Scientist: A phenylalanine follows an arginine on a helix of our target, a fungal putative G3BP-like protein, and a nanobody's CDR3 loop reaches toward both.

The target sequence is: MADTHASLEMISWTFVQEYYSFLNKDPARLHRFYTKKSSFLHGHEGEMASLCVGQQEIHDKITKLDFRDCKVMVSNVDCQASANNGIVIMVLGEMSNNGGPSQKFVQTFFLAEQPKGYYVLNDIFRFLNEESDSEASESDEIP

The starting nanobody, numbered sequentially, is: QVQLVESGGGLVQPGRSLRLSCAASGYTISDKFAAWYRQAPGKQRELVASINRDGTTIYADSVKGRFTISRDNGKNTVYLQMNSLKPEDTAVYYCNVEFPEYWGQGTQVTVSS

The two are predicted to dock like this:
């Protein structure tokens, strides 16, 4: 078994645990995982979502999302080594914000290397549509 | 200003033990995430051990049973006890607490006869 991949898996799981713990406990400082070059997208499956660029826009967006006692249950964390010693991470899970209903999501991170560690360069989050009980609806065209 | 200072590295023979310390100043590490990483020349950075906010510890397979991460809230310090050291443990060891910008400068560990 390759030592490099096992190390990336450990880094990825550790990052994911810390990220969602921080989202739960102190969302007002979550933007500190990002930099001025970072990109952030947060939305729902099938909807248009605006890209936030830079730590300030990301902070403003996170604030608007109004995380309060947000609880996350992770079901999958996959990772791959990528360009410039970066790590691509995909998370599948469920999220319940402010005592609300649990919603499935997918979140993709790219962790970029810096001299002594990693920071989030890219973050793409989508809540996934729940299956309808009995209603059929026409699907939208997506590229 | 937050500073993390690693110490306790050195040159040791295989089979011996070392205890690394990461002392924090300007920042309280009580009940916060902490981790030790290592990097050997020409290799990617490797997470060695972590301790979560609730005290849960995680170890790389290559060090399980030999290394122990701990923290002493009274001394504001994170430790890595390294037993049964092997030549492949040779690296610069870095500590990280909570945020990506809170890192020490590293301490060299060399295991060789």
């Amino acid at each position: 078994m390759a030592d490099t991949h096992a190390s990336l898996e450990m880094i990825s799981w550790t990052f994911v645990q810390e990220y969602y713990s921080f989202l739960n406990k102190d969302p007002a400082r979550l933007h500190r995982f990002y930099t001025k070059k970072s990109s952030f997208l947060h939305g729902h499956e099938g909807e248009m979502a605006s890209l936030c660029v830079g730590q300030q826009e990301i902070h403003d967006k996170i604030t608007k999302l109004d995380f309060r006692d947000c609880k996350v249950m992770v079901s999958n964390v996959d990772c791959q080594a990528s360009a410039n010693n970066g790590i691509v991470i995909m998370v599948l899970g469920e999220m319940s914000n402010n005592g609300g209903p649990s919603q499935k999501f997918v979140q993709t991170f790219f962790l970029a290397e810096q001299p002594k560690g990693y920071y989030v360069l890219n973050d793409i989050f989508r809540f996934l549509n729940e299956e309808s009980d009995s209603e059929a609806s026409e699907s939208d065209e997506i590229p | 200003q937050v500073q993390l200072v690693e110490s306790g590295g050195g040159l040791v023979q295989p089979g011996r033990s070392l205890r690394l310390s990461c002392a924090a100043s300007g920042y309280t590490i009580s009940d916060k995430f902490a981790a030790w990483y290592r990097q050997a020349p020409g290799k990617q950075r490797e997470l060695v051990a972590s301790i979560n906010r609730d005290g849960t510890t995680i170890y790389a397979d290559s060090v399980k049973g030999r290394f122990t991460i701990s923290r002493d809230n009274g001394k504001n310090t994170v430790y890595l006890q390294m037993n049964s050291l092997k030549p492949e443990d040779t690296a610069v060891y870095y500590c990280n607490v909570e945020f990506p910008e809170y890192w020490g400068q590293g301490t060299q560990v060399t295991v060789s006869s």

Colleague: All structures and binding changes here are computed, not measured.

Scientist: In the binder, R53 grazes target S21 and K25, while Y102 hydrogen-bonds to target R32. Is binding lost with R53->K/Y102->L?

Colleague: Yes, predicted binding falls sharply, and no reliable pose emerges. Leucine cannot make that hydrogen bond, but either swap could be responsible.

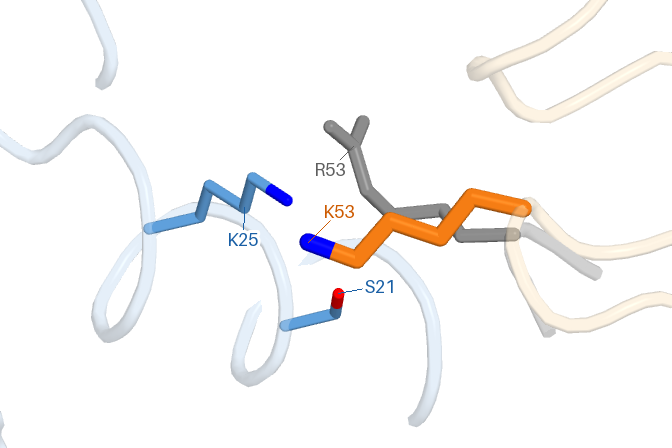
R53->K near target S21 and K25, overlaid on the earlier pose, with the old side chain gray, the new orange and target residues blue. Throughout, dashed lines are the polar contacts of just the one model drawn; some don't hold up in repeat predictions, and the text doesn't count them.

Scientist: In CDR3, P100 rests on target F33, and its backbone hydrogen-bonds to target Q114. Would P100->I be preferred?

Colleague: Yes, it is predicted to bind far better and becomes the running best. I100 keeps the F33 contact without the hydrogen bond, while binder F99 moves from target F22, R29 and R32 toward T14. Removing proline's constraint may let the loop settle differently.

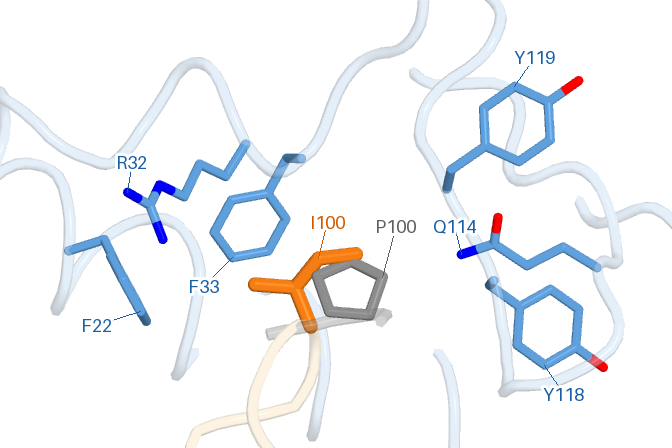
P100->I with target F33 and Q114.

Scientist: Binder S50 brushes target M10 and T14, and E101 forms salt bridges with target R29 and R32. Is S50->D/E101->I going to bind worse?

Colleague: Yes, far worse in the prediction, with no dependable pose. Losing the charge that pairs with both arginines could hurt, as could adding one beside M10.

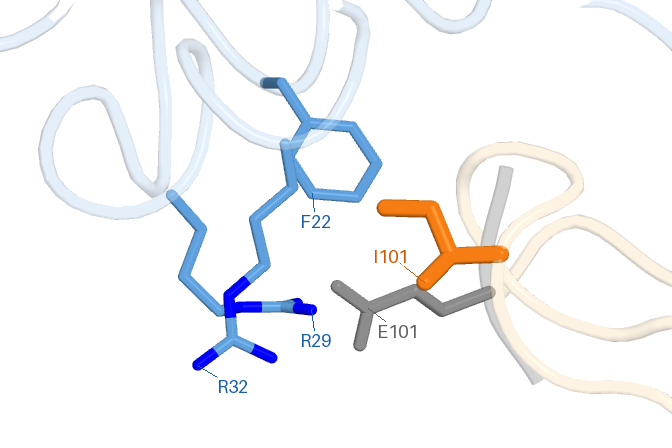
E101->I near target R29 and R32, overlaid on the earlier pose.

Scientist: The binder's own F33, in CDR1, lies against target T14 and E18, while Y59 skims M10. Would you expect F33->I/Y59->F to destabilise the complex?

Colleague: Yes, considerably. I33 touches E18 but not T14, and F59 still skims M10. Binder I58 also leaves M10, and binder Q44 loses its hydrogen bond to N85. The ring may cover this helix better, though neither swap is isolated.

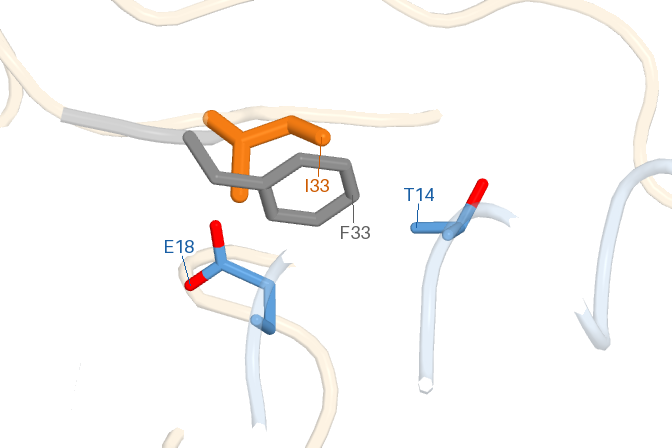
Binder F33->I with target T14 and E18.

Scientist: Binder I100 sits on target F33. Does I100->L bind more tightly or more loosely?

Colleague: Much more loosely, by prediction, and without a trustworthy pose. Leucine is equally large and similarly hydrophobic but branches farther from the backbone, so shape probably matters.

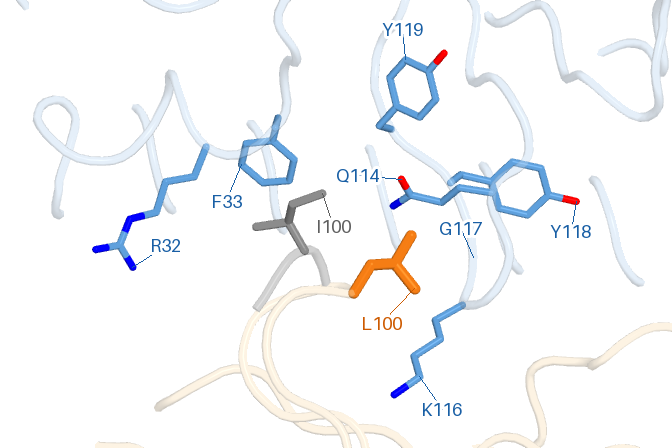
I100->L with target F33 and Y118.

Scientist: Y59, in CDR2, only grazes target M10. Should Y59->D go into affinity maturation?

Colleague: It's optional, since predicted binding is about unchanged, and the running best keeps tyrosine. D59 also only grazes M10, suggesting a peripheral position.

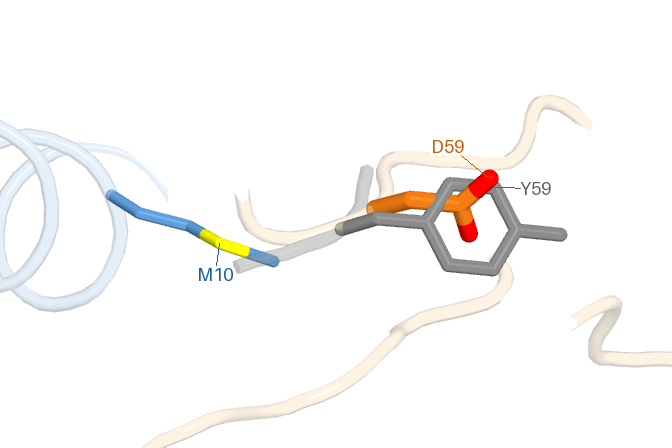
Y59->D beside target M10.

Scientist: Binder F99 now nestles against target T14, F15 and E18. Is binding lost with F99->Q?

Colleague: Yes, it is predicted to drop steeply, leaving no convincing pose. A flexible polar amide probably cannot replace a broad ring against F15.

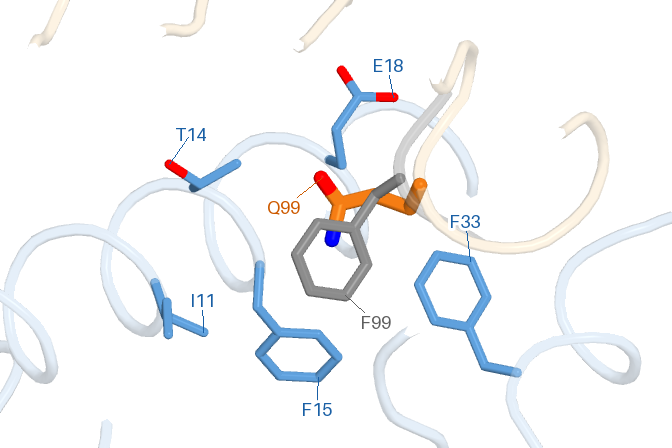
F99->Q near target T14, F15 and E18, overlaid on the earlier pose.

Scientist: Would F99->N/E101->D be preferred, changing both that ring and the glutamate bridging target R29 and R32?

Colleague: No, the running best is predicted to bind far better, and this design has no clear pose. Aspartate keeps the charge with less reach, but losing the ring might be enough on its own.

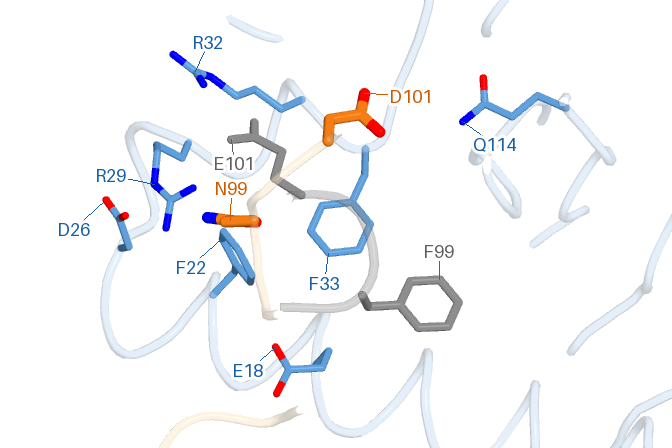
F99->N/E101->D near target E18, R29 and R32, overlaid on the earlier pose.

Scientist: CDR2's S50 makes only glancing contact with target M10 and T14. Is S50->F going to bind worse?

Colleague: Yes, much worse as modelled, with no reliable placement. There may be too little room for a ring against the helix.

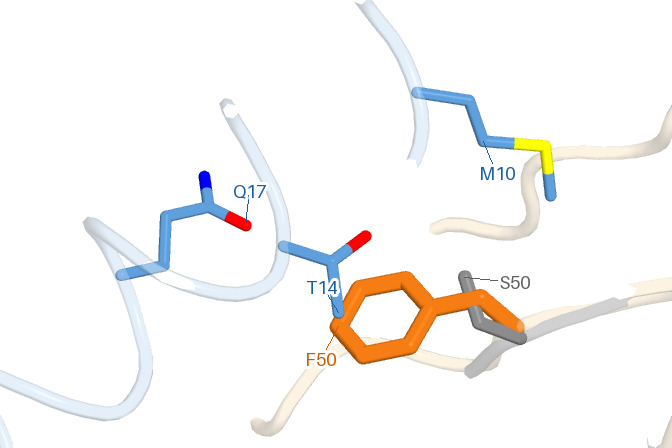
S50->F near target M10 and T14, overlaid on the earlier pose.

Scientist: E98, in CDR3, leans on target F22 and forms a salt bridge with R29. Would you expect E98->I to destabilise the complex?

Colleague: Yes, severely, and its pose is uncertain. Glutamate offers carbons to F22 and a charge to R29; isoleucine offers only carbons, which probably isn't enough.

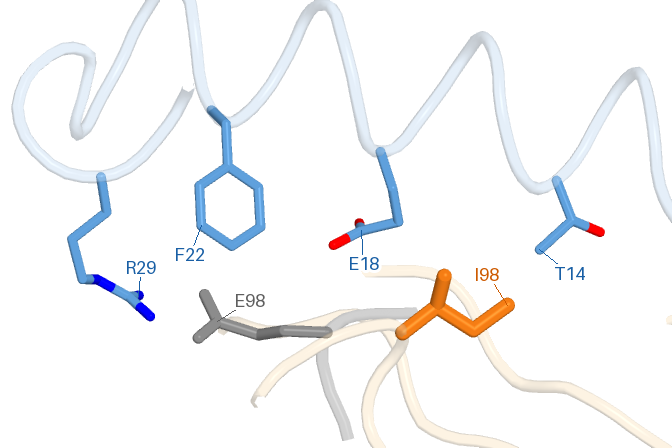
E98->I near target F22 and R29, overlaid on the earlier pose.

Scientist: Binder R53 now forms a salt bridge with target E18 and touches S21, while I100 contacts target F33. Is R53->S/I100->E tighter or looser?

Colleague: Looser, in the prediction. S53 hydrogen-bonds to S21 but gives up the salt bridge. E100 leaves F33 for target G117 and a hydrogen bond to the Y118 backbone. These new bonds apparently don't repay the losses, though the swaps can't be separated.

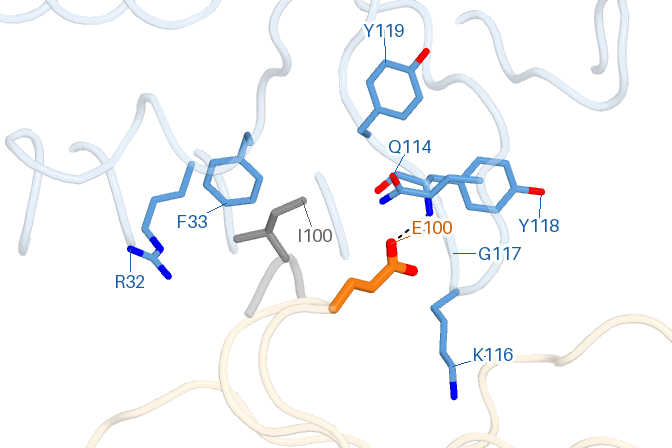
I100->E with target F33, G117 and Y118.

Scientist: Should S50->A/F99->L go into maturation, given S50's light touch on target M10 and T14, and F99's seat on T14, F15 and E18?

Colleague: No, it is predicted to undermine binding badly, and no firm pose appears. Leucine may lack the ring's flat surface, although removing the serine hydroxyl could also contribute.

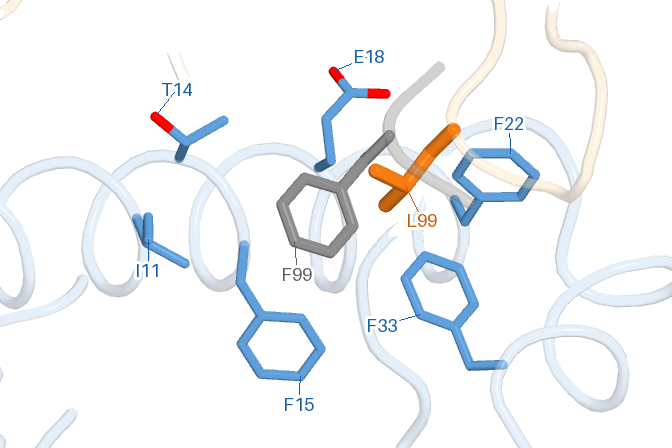
F99->L near target T14, F15 and E18, overlaid on the earlier pose.

Scientist: Back to binder I100 on target F33. Is binding lost with I100->F?

Colleague: Yes, the predicted decline is large. F100 lies against target G117 and Y118 instead, while binder F99 picks up F33. The ring seems not to fit where isoleucine does.

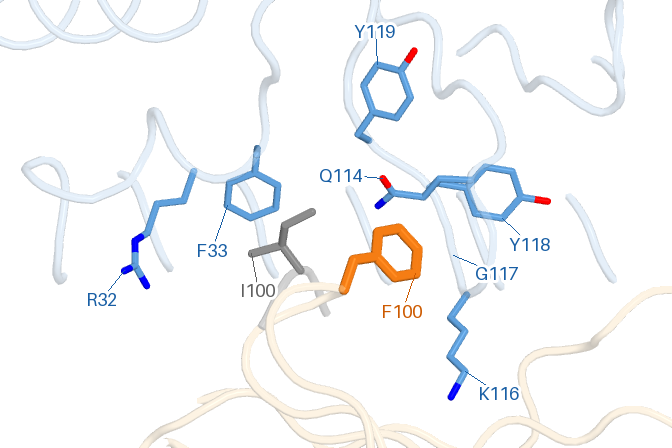
I100->F with target F33, G117 and Y118.

Scientist: In CDR2, S50 brushes target M10 and T14, and I58 presses on M10. Would S50->T/I58->M be preferred?

Colleague: Yes, it is predicted to bind better and becomes the running best. Both new residues keep the same partners, and binder W103 loses contact with G117, so the contacts don't explain the gain. An extra methyl or a more flexible chain may fit more snugly, but neither earns the credit alone.

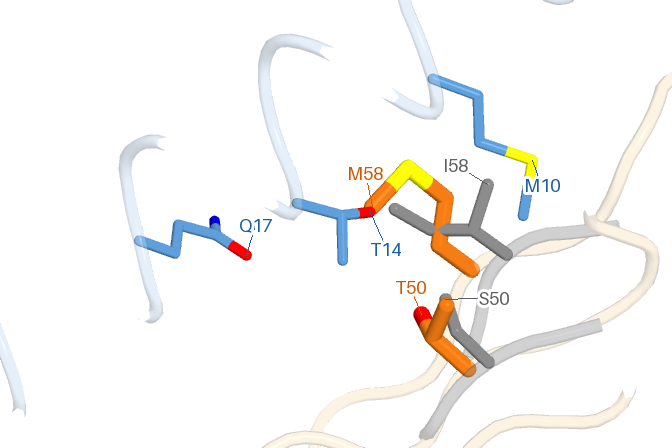
S50->T/I58->M with target M10 and T14.

Scientist: Binder I100 still rests on target F33. Is I100->Y going to bind worse?

Colleague: Yes, predicted binding is worse. Y100 touches target F22, R32 and F33 and hydrogen-bonds to R29, but binder E101 loses its salt bridge to R29. The larger residue may gain contacts at its neighbour's expense.

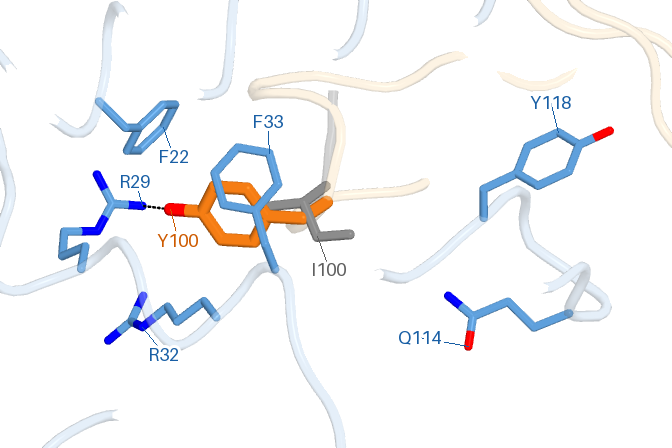
I100->Y with target F22, R29, R32 and F33.

Scientist: Binder E101 pairs with target R29 and R32. Would you expect E101->Y to destabilise the complex?

Colleague: Yes, it is likely less stable. Y101 lies against F22, R29 and R32 and hydrogen-bonds to the R29 backbone, but that apparently cannot replace the salt bridges.

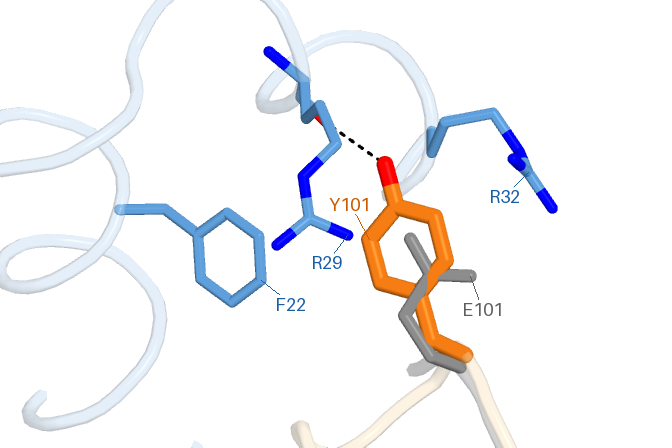
E101->Y with target F22, R29 and R32.

Scientist: Binder T50 skims target M10 and T14, and Y59 skims M10. Is T50->Y/Y59->H tighter or looser?

Colleague: Far looser, as computed. Y50 presses on M10 and H59 still only grazes it, while binder L47 loses contact with T14. Since position 59 tolerates aspartate and phenylalanine at 50 fares badly, crowding at 50 is the likelier cause.

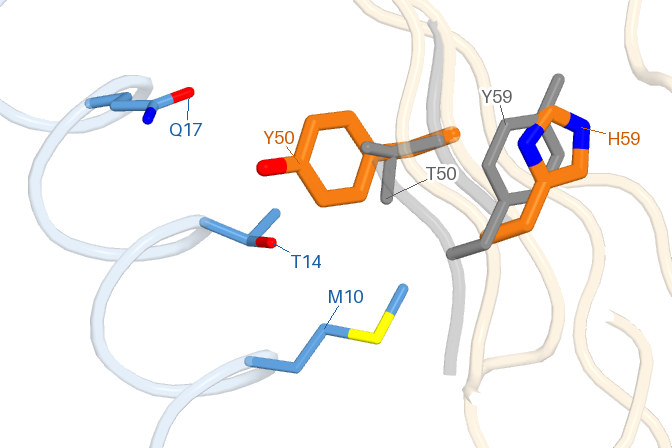
T50->Y/Y59->H with target M10 and T14.

Scientist: Which design is best overall?

Colleague: The one carrying S50->T/I58->M/P100->I. It is predicted to bind far better than the start, with a confidently modelled interface.

Its sequence is: QVQLVESGGGLVQPGRSLRLSCAASGYTISDKFAAWYRQAPGKQRELVATINRDGTTMYADSVKGRFTISRDNGKNTVYLQMNSLKPEDTAVYYCNVEFIEYWGQGTQVTVSS

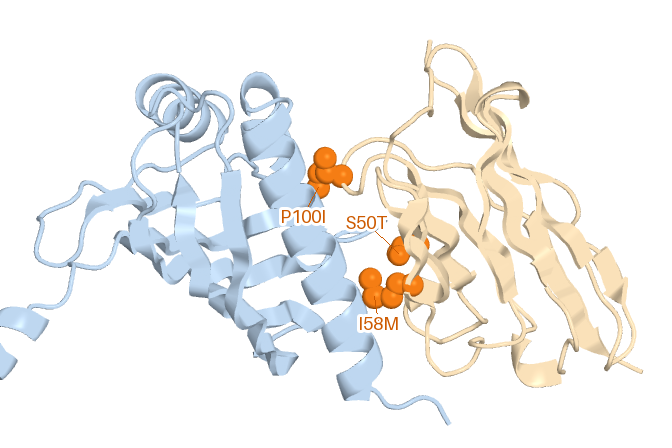
The final complex, with the target pale blue, the binder pale orange and the changed side chains as orange spheres.

Scientist: What does this target want from a binder?

Colleague: The predictions favor a CDR3 that combines acidic and hydrophobic side chains. Glutamates at binder 98 and 101 meet target R29, with 101 also reaching R32. Between them, phenylalanine at 99 covers target T14, F15, E18 and F33, and isoleucine at 100 sits on F33.

Along the target's M10 to S21 stretch, they favor a small residue such as threonine at binder 50, together with methionine at 58. Binder F33 and R53 look worth keeping, though each is only changed alongside another swap. Framework Q44, L47, R45 and W103 add contacts with target N85, I11 and K116 but are untested, while binder 59 seems permissive.

The predictions argue against rings at 50 or 100, leucine at 100, smaller or polar residues at 99, and uncharged replacements for either glutamate, even when the replacement touches more of the target.